A helical minibinder and its variants against a bacterial PTS EIIB domain

The target is a bacterial PTS EIIB type-2 domain-containing protein, or one domain of it: MKVSKIMCACGSGLGSSLMVEMNIQDVLKKMGIEGISVSHSTTSDVKPGAADLFVVGRDLADFIKDVPEEQIIVLQNIIDKNELEEKLREKNIEA

The starting binder is an 84-residue miniprotein: NNYSPRDQQKYREIVAEFLEAADVFARDVKSIPDVDDFERKLAPRLRQTARRDIRDQGLAEEAIRRIEARLRRQFDRARRRLAQ

The two are predicted to dock like this:
Amino acid sequence: MKVSKIMCACGSGLGSSLMVEMNIQDVLKKMGIEGISVSHSTTSDVKPGAADLFVVGRDLADFIKDVPEEQIIVLQNIIDKNELEEKLREKNIEA
Amino acid sequence: NNYSPRDQQKYREIVAEFLEAADVFARDVKSIPDVDDFERKLAPRLRQTARRDIRDQGLAEEAIRRIEARLRRQFDRARRRLAQ
Repeated sequence: MKVSKIMCACGSGLGSSLMVEMNIQDVLKKMGIEGISVSHSTTSDVKPGAADLFVVGRDLADFIKDVPEEQIIVLQNIIDKNELEEKLREKNIEA
Repeated sequence: NNYSPRDQQKYREIVAEFLEAADVFARDVKSIPDVDDFERKLAPRLRQTARRDIRDQGLAEEAIRRIEARLRRQFDRARRRLAQ
């Protein structure tokens, strides 16, 4: 899928979202993918059109509405970089 | 001091954000080199965020100094735990 912007959020707060964002940056670099904007945000900013791909914690998954499931990654463990990498690879991301 | 309410709120938000990120990281970190690496990566993000979001330049720099000191103590606790 073509991705210009990734947004991450979780219900634990902005600090947990920052951690997830930094992990996304590390994984994208490992995958050799450049040119994608990654940001972290509050739950209220997770809306259709706010990003091409949303990475969220399990605690927030039930509150996301109107975003196609293909544009959502739900992390069971937000600090697990291996889970994150696996799920990012499954999306076949193109910058 | 007479910092605007907006800037004071931004300061509190940045404190919460960065200390929580450090706390989340510390719960699962497995090695002292990984603590060093995370602290190194987090510092420029803190500086960028504070300077972007806090309009008063003096408060932004004070926020950076105070938050870096608190982060250092938190990371030092993590290092001590890993050294045991």

The site centres on a target helix that displays the nonpolar side chains L14, L18, M19 and M22. Near its beginning lie the small residues G13, G15 and S16, and farther along are the polar E21, N23 and D26. Target H40, on a strand, and I79, in a loop, flank the patch, which the binder meets with its first and second helices. All structures and binding effects described here are computed rather than measured. Each trial is compared with the working design, the best variant up to that point.

Trial 1 makes the replacement R77D in the binder's third helix, where the arginine has no steady contact with the target. Predicted binding is essentially unchanged, and R77 stays. The aspartate also finds no lasting partner, so the position probably lies too far from the site for a charge reversal to matter.

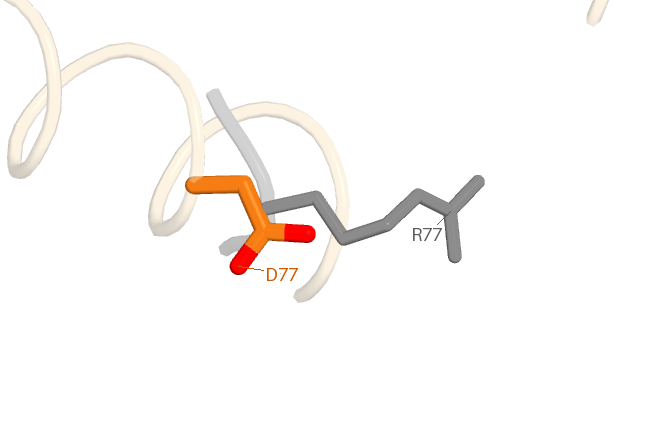
R77D is shown with the old side chain gray and the new one orange; target residues, blue in these close-ups, are too distant to appear here. Here and below, any dashes link polar atoms that lie close in one sampled model; only those that persist from model to model count as bonds in the text.

Trial 2 tests E17M in the first helix, at a glutamate that rests against target L14 and hydrogen-bonds to target H40. The replacement is predicted to strengthen binding and enters the working design. Methionine gives up the hydrogen bond but touches both L14 and L18 of the target, while binder A21 loses its contact with L18. A flexible nonpolar chain appears to suit these leucines better than a carboxylate does.

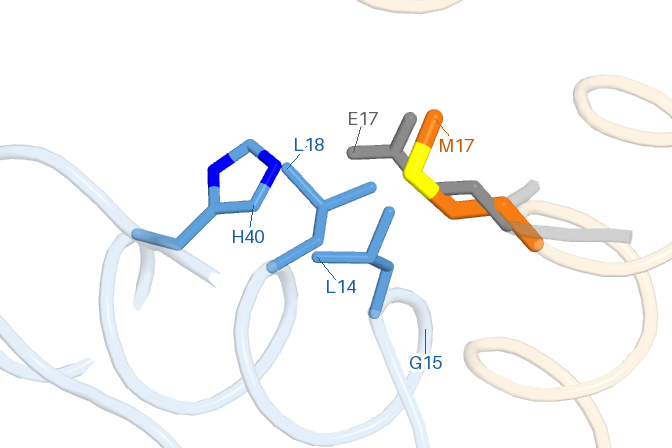
Binder E17M is shown with target L14, G15, L18 and H40.

In trial 3, A21N replaces a first-helix alanine that sits against target G15. The calculation strongly disfavors it, and the alanine is kept. No reliable bound arrangement emerges for the variant. Glycine lets a neighboring helix come very close, so there is probably little room for a larger side chain, particularly an amide that needs hydrogen-bond partners.

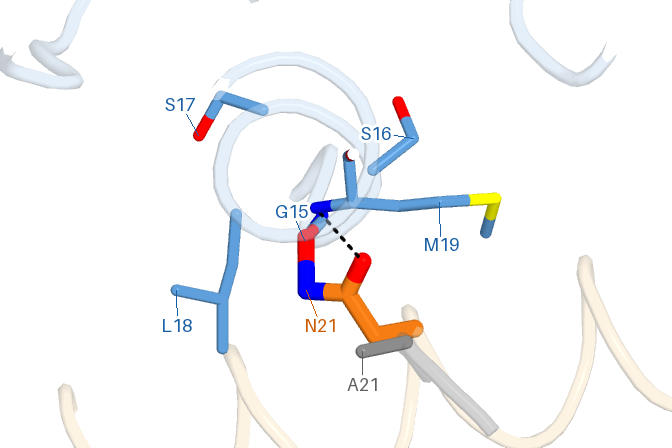
Binder A21N is shown beside the target stretch from G15 to M19.

Trial 4 moves a turn along the same helix with V24Y, where the valine touches target M19. This is expected to hurt binding, so valine remains. Tyrosine reaches target S16, M19 and I79, but binder E20 loses its contact with target G13, and binder D28 its contact with I79. The bulky ring may make its own contacts at the expense of its neighbors' fit.

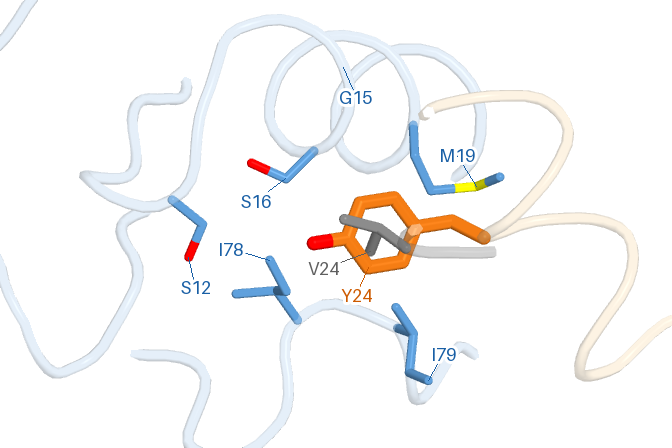
Binder V24Y is shown with target residues including S16, M19 and I79.

Trial 5 introduces E20Y. This first-helix glutamate lies against target G13 and G15 and hydrogen-bonds to the backbone of G15. Binding is predicted to weaken greatly, and the replacement is set aside. The variant cannot be placed on the target with confidence. A carboxylate suits the exposed backbone NH groups at the start of a helix, an interaction that tyrosine is unlikely to reproduce.

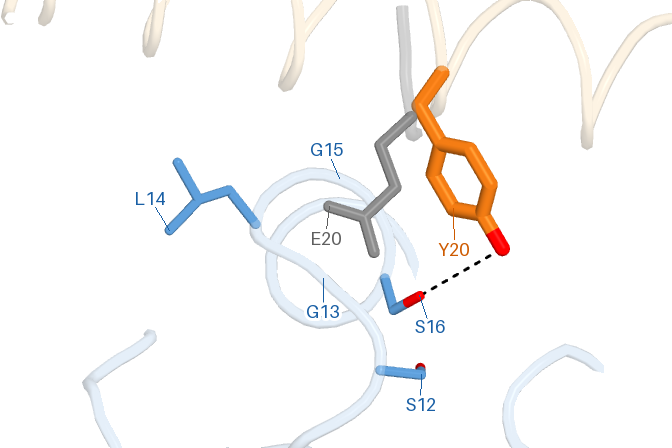
Binder E20Y is shown beside target S12 through S16.

Trial 6 turns to the second helix with K41R, at a lysine that forms a salt bridge with target D26. Arginine is favored by the calculation and is carried forward. It keeps the salt bridge and adds a hydrogen bond to target N23, although it also approaches the positive charge of target K81. Its broad guanidinium group can engage neighboring acceptors together, which plausibly outweighs that repulsion.

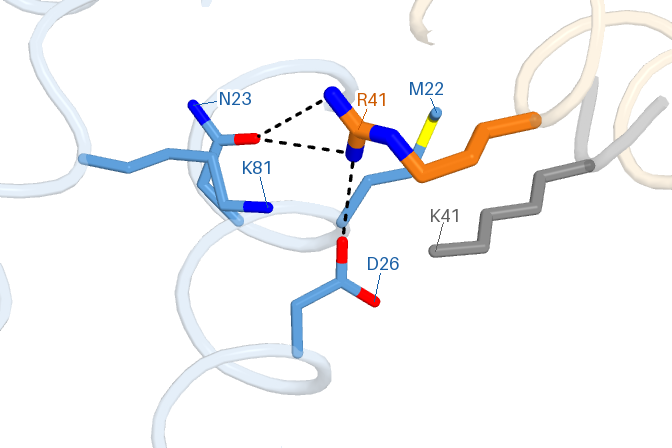
Binder K41R is shown with target M22, N23, D26 and K81.

In trial 7 the replacement is F38V, at a second-helix phenylalanine that leans on target M19. A large loss in predicted binding follows, and F38 is retained. Valine still touches M19, and new contacts appear between binder A21 and target M19 and between binder R41 and target M22. The contacts alone do not explain the loss, though valine may fill the space less completely than the ring.

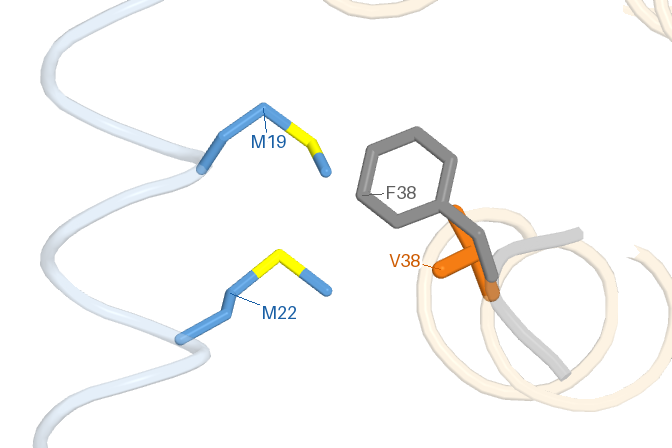
Binder F38V is shown with target M19 and M22.

Trial 8 combines M17R and A21E in the first helix, where the methionine covers target L14 and L18 and the alanine meets target G15. The pair is strongly disfavored by the calculation and is dropped. There is no trustworthy model of this complex. Either replacement could be responsible, since one brings charge to a nonpolar patch and the other brings charge and bulk to a tight spot.

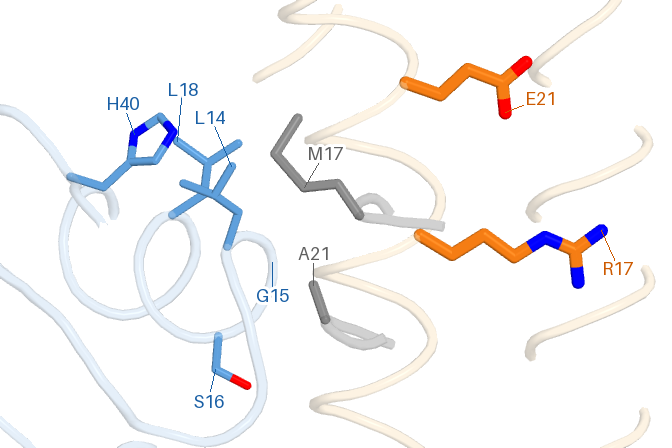
Binder M17R and A21E are shown with target L14, G15, S16, L18 and H40.

Trial 9 pairs E20I with F38I. In the working design, the glutamate hydrogen-bonds to the backbone of target G13 and G15, and the phenylalanine touches target M19. Together the replacements are expected to hurt binding severely, and neither is kept. The bound geometry is uncertain. Isoleucine offers neither a side-chain acceptor nor a broad ring, so the result agrees with trials 5 and 7, though the two effects cannot be separated.

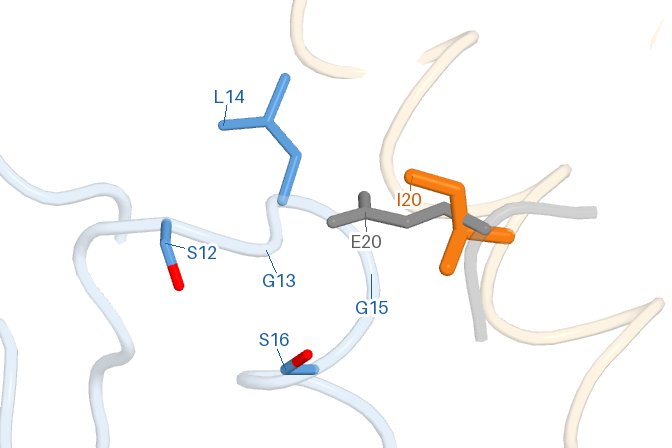
Binder E20I is shown with target S12, G13, L14, G15 and S16.

Trial 10 makes F25Y and D28G in the first helix. The phenylalanine contacts target M19 and I79, and the aspartate also meets I79. The calculation favors the pair, and both join the working design. Tyrosine keeps the ring's contacts, while glycine only grazes I79. Nothing in these contacts accounts for the gain. Removing a charge beside a nonpolar residue might help, but neither replacement can be credited alone.

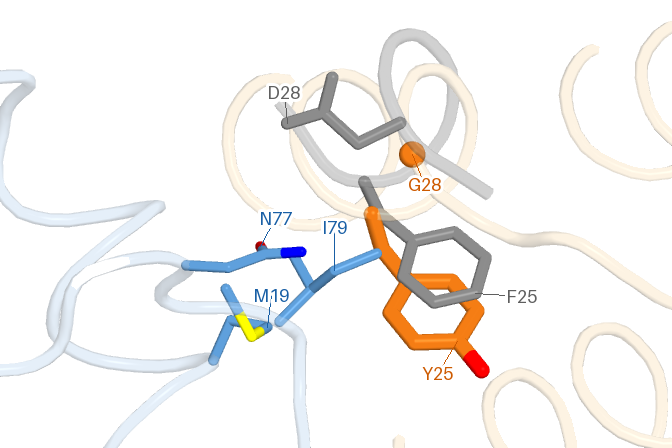
Binder F25Y and D28G are shown with target M19, N77 and I79.

Trial 11 combines R41K with Q74M. The arginine now hydrogen-bonds to target N23 and lies against D26, near K81, while the third-helix glutamine has no steady target partner. Predicted binding stays about level, so the working design stands. Lysine loses the bond to N23, forms a salt bridge with D26 and remains near K81, and the methionine stays out of the interface. Gains and losses may roughly cancel.

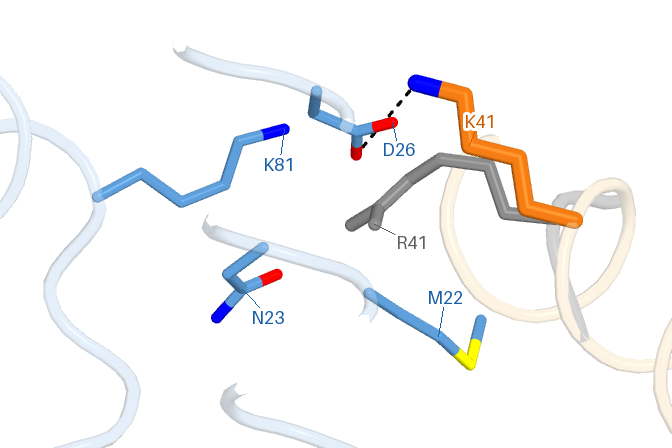
Binder R41K is shown with target M22, N23, D26 and K81.

Trial 12 makes R41K alone, replacing the same arginine beside target N23 and D26. It is predicted to weaken binding, and arginine stays. Lysine again exchanges the hydrogen bond for a salt bridge, while binder V24 gains contact with target M19 and binder Y25 loses target I79. Together with trial 6, this suggests that reaching N23 matters. Q74M may have offset the cost in trial 11, but its contacts do not show how.

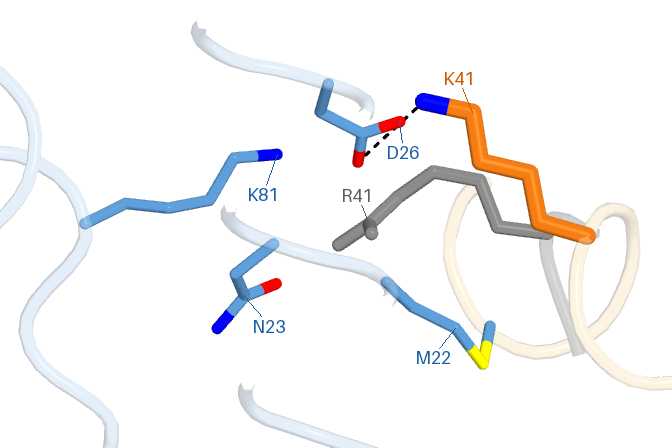
The single binder replacement R41K is shown among target M22, N23, D26 and K81.

Trial 13 tests R45L in the second helix, where the arginine lies along target L18 and forms a salt bridge with target E21. Leucine is heavily disfavored by the calculation and is not adopted. The variant has no well-defined position on the target. Leucine could supply nonpolar contact but cannot pair with E21, which points to the lost salt bridge as a likely cause.

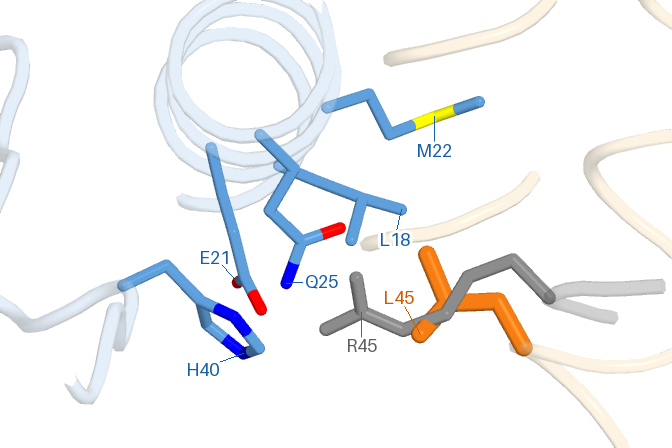
Binder R45L is shown with target L18, E21, M22, Q25 and H40.

Trial 14 brings together F18Y and E20L in the first helix. The phenylalanine touches target L18, and the glutamate sits against target G13 and G15, bonded to the latter's backbone. Much weaker binding is predicted, and both are set aside. No dependable structure results. Loss of the glutamate is the feature shared with trials 5 and 9, so it is the likelier cause, and the effect of F18Y itself remains unknown.

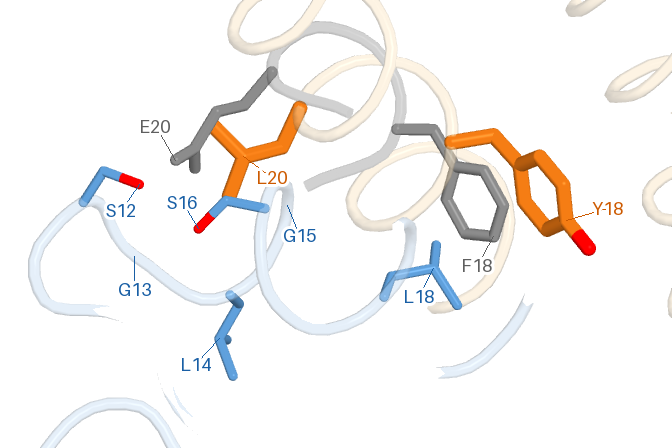
Binder F18Y and E20L are shown with target S12 through S16 and L18.

In trial 15, G28E replaces the glycine that skims target I79, and R45A replaces the arginine that engages target L18 and E21. The combination is expected to hurt binding greatly and is not carried forward. The new glutamate contacts I79, but the alanine loses both of the arginine's partners and only brushes target M22. The missing salt bridge fits trial 13, although a charge beside I79 may also contribute.

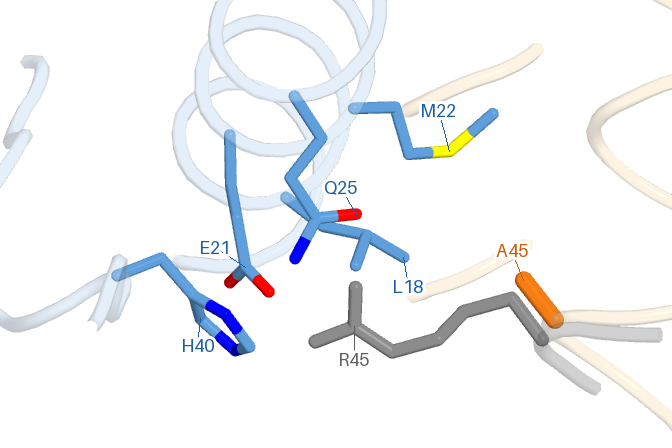
Binder R45A is shown with target L18, E21, M22, Q25 and H40.

Trial 16 applies R41W to the arginine that meets target N23 and D26. The calculation disfavors it by a wide margin, leaving R41 in place. The variant's contacts cannot be assigned reliably. A rigid, uncharged indole is probably a poor match for this polar edge, where both arginine and lysine can reach the aspartate.

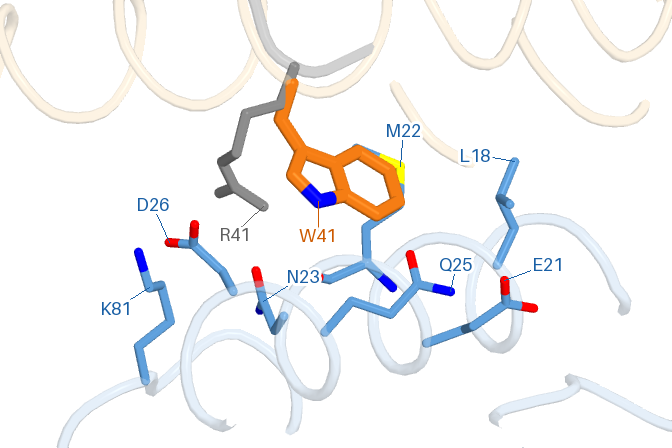
Binder R41W, laid onto the earlier design's pose, is shown with target residues including M22, N23, D26 and K81.

Trial 17 makes L42F, at a second-helix leucine in contact with target M22. The replacement is about neutral in the calculation, and leucine is kept. Phenylalanine touches the same methionine, which binder R45 now reaches as well. The position seems to accommodate either nonpolar shape.

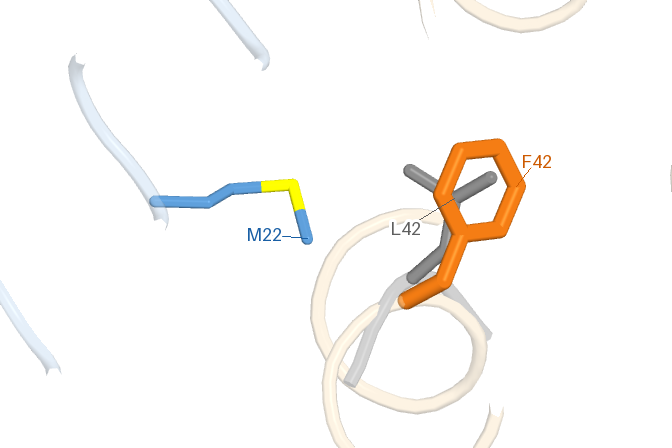
Binder L42F is shown with target M22.

The best design overall is the one from trial 10, which carries E17M, F25Y, D28G and K41R. It is predicted to bind far better than the starting design, and its interface is modelled with confidence.

Its sequence is: NNYSPRDQQKYREIVAMFLEAADVYARGVKSIPDVDDFERRLAPRLRQTARRDIRDQGLAEEAIRRIEARLRRQFDRARRRLAQ

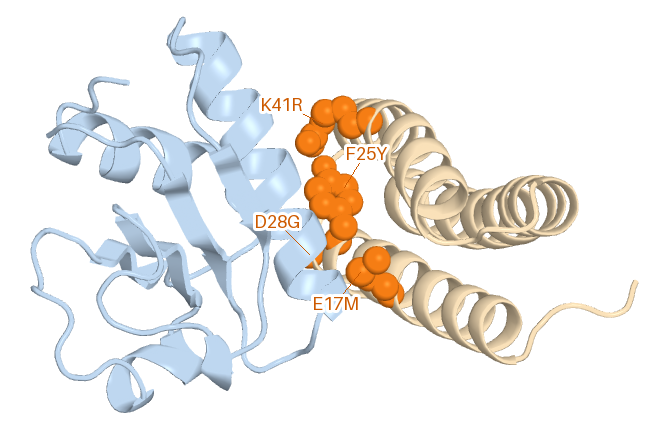
The whole final complex is shown with the target pale blue, the binder pale orange and the side chains that differ from the start as orange spheres.

Against this target, the predictions favor a nonpolar centre with specific polar partners around it. Binder M17 and F18 cover the target's L14 and L18 patch, while binder Y25, F38 and L42 cover the surface formed by target M19, M22 and I79. Binder position 38 does much better with an aromatic ring than with valine, whereas position 42 accepts leucine or phenylalanine. Compact residues are preferred where the helices approach closely, with alanine at binder position 21 and valine at 24. Binder Y25 and G28 are supported only as a pair.

At the edges, the predictions favor glutamate at binder position 20 for the target backbone at G15, arginine at 45 for target E21, and arginine at 41 for target N23 and D26. They argue against exchanging these residues for nonpolar or aromatic ones, against crowding target G15 with a larger polar side chain, and against a bulky ring at binder position 24.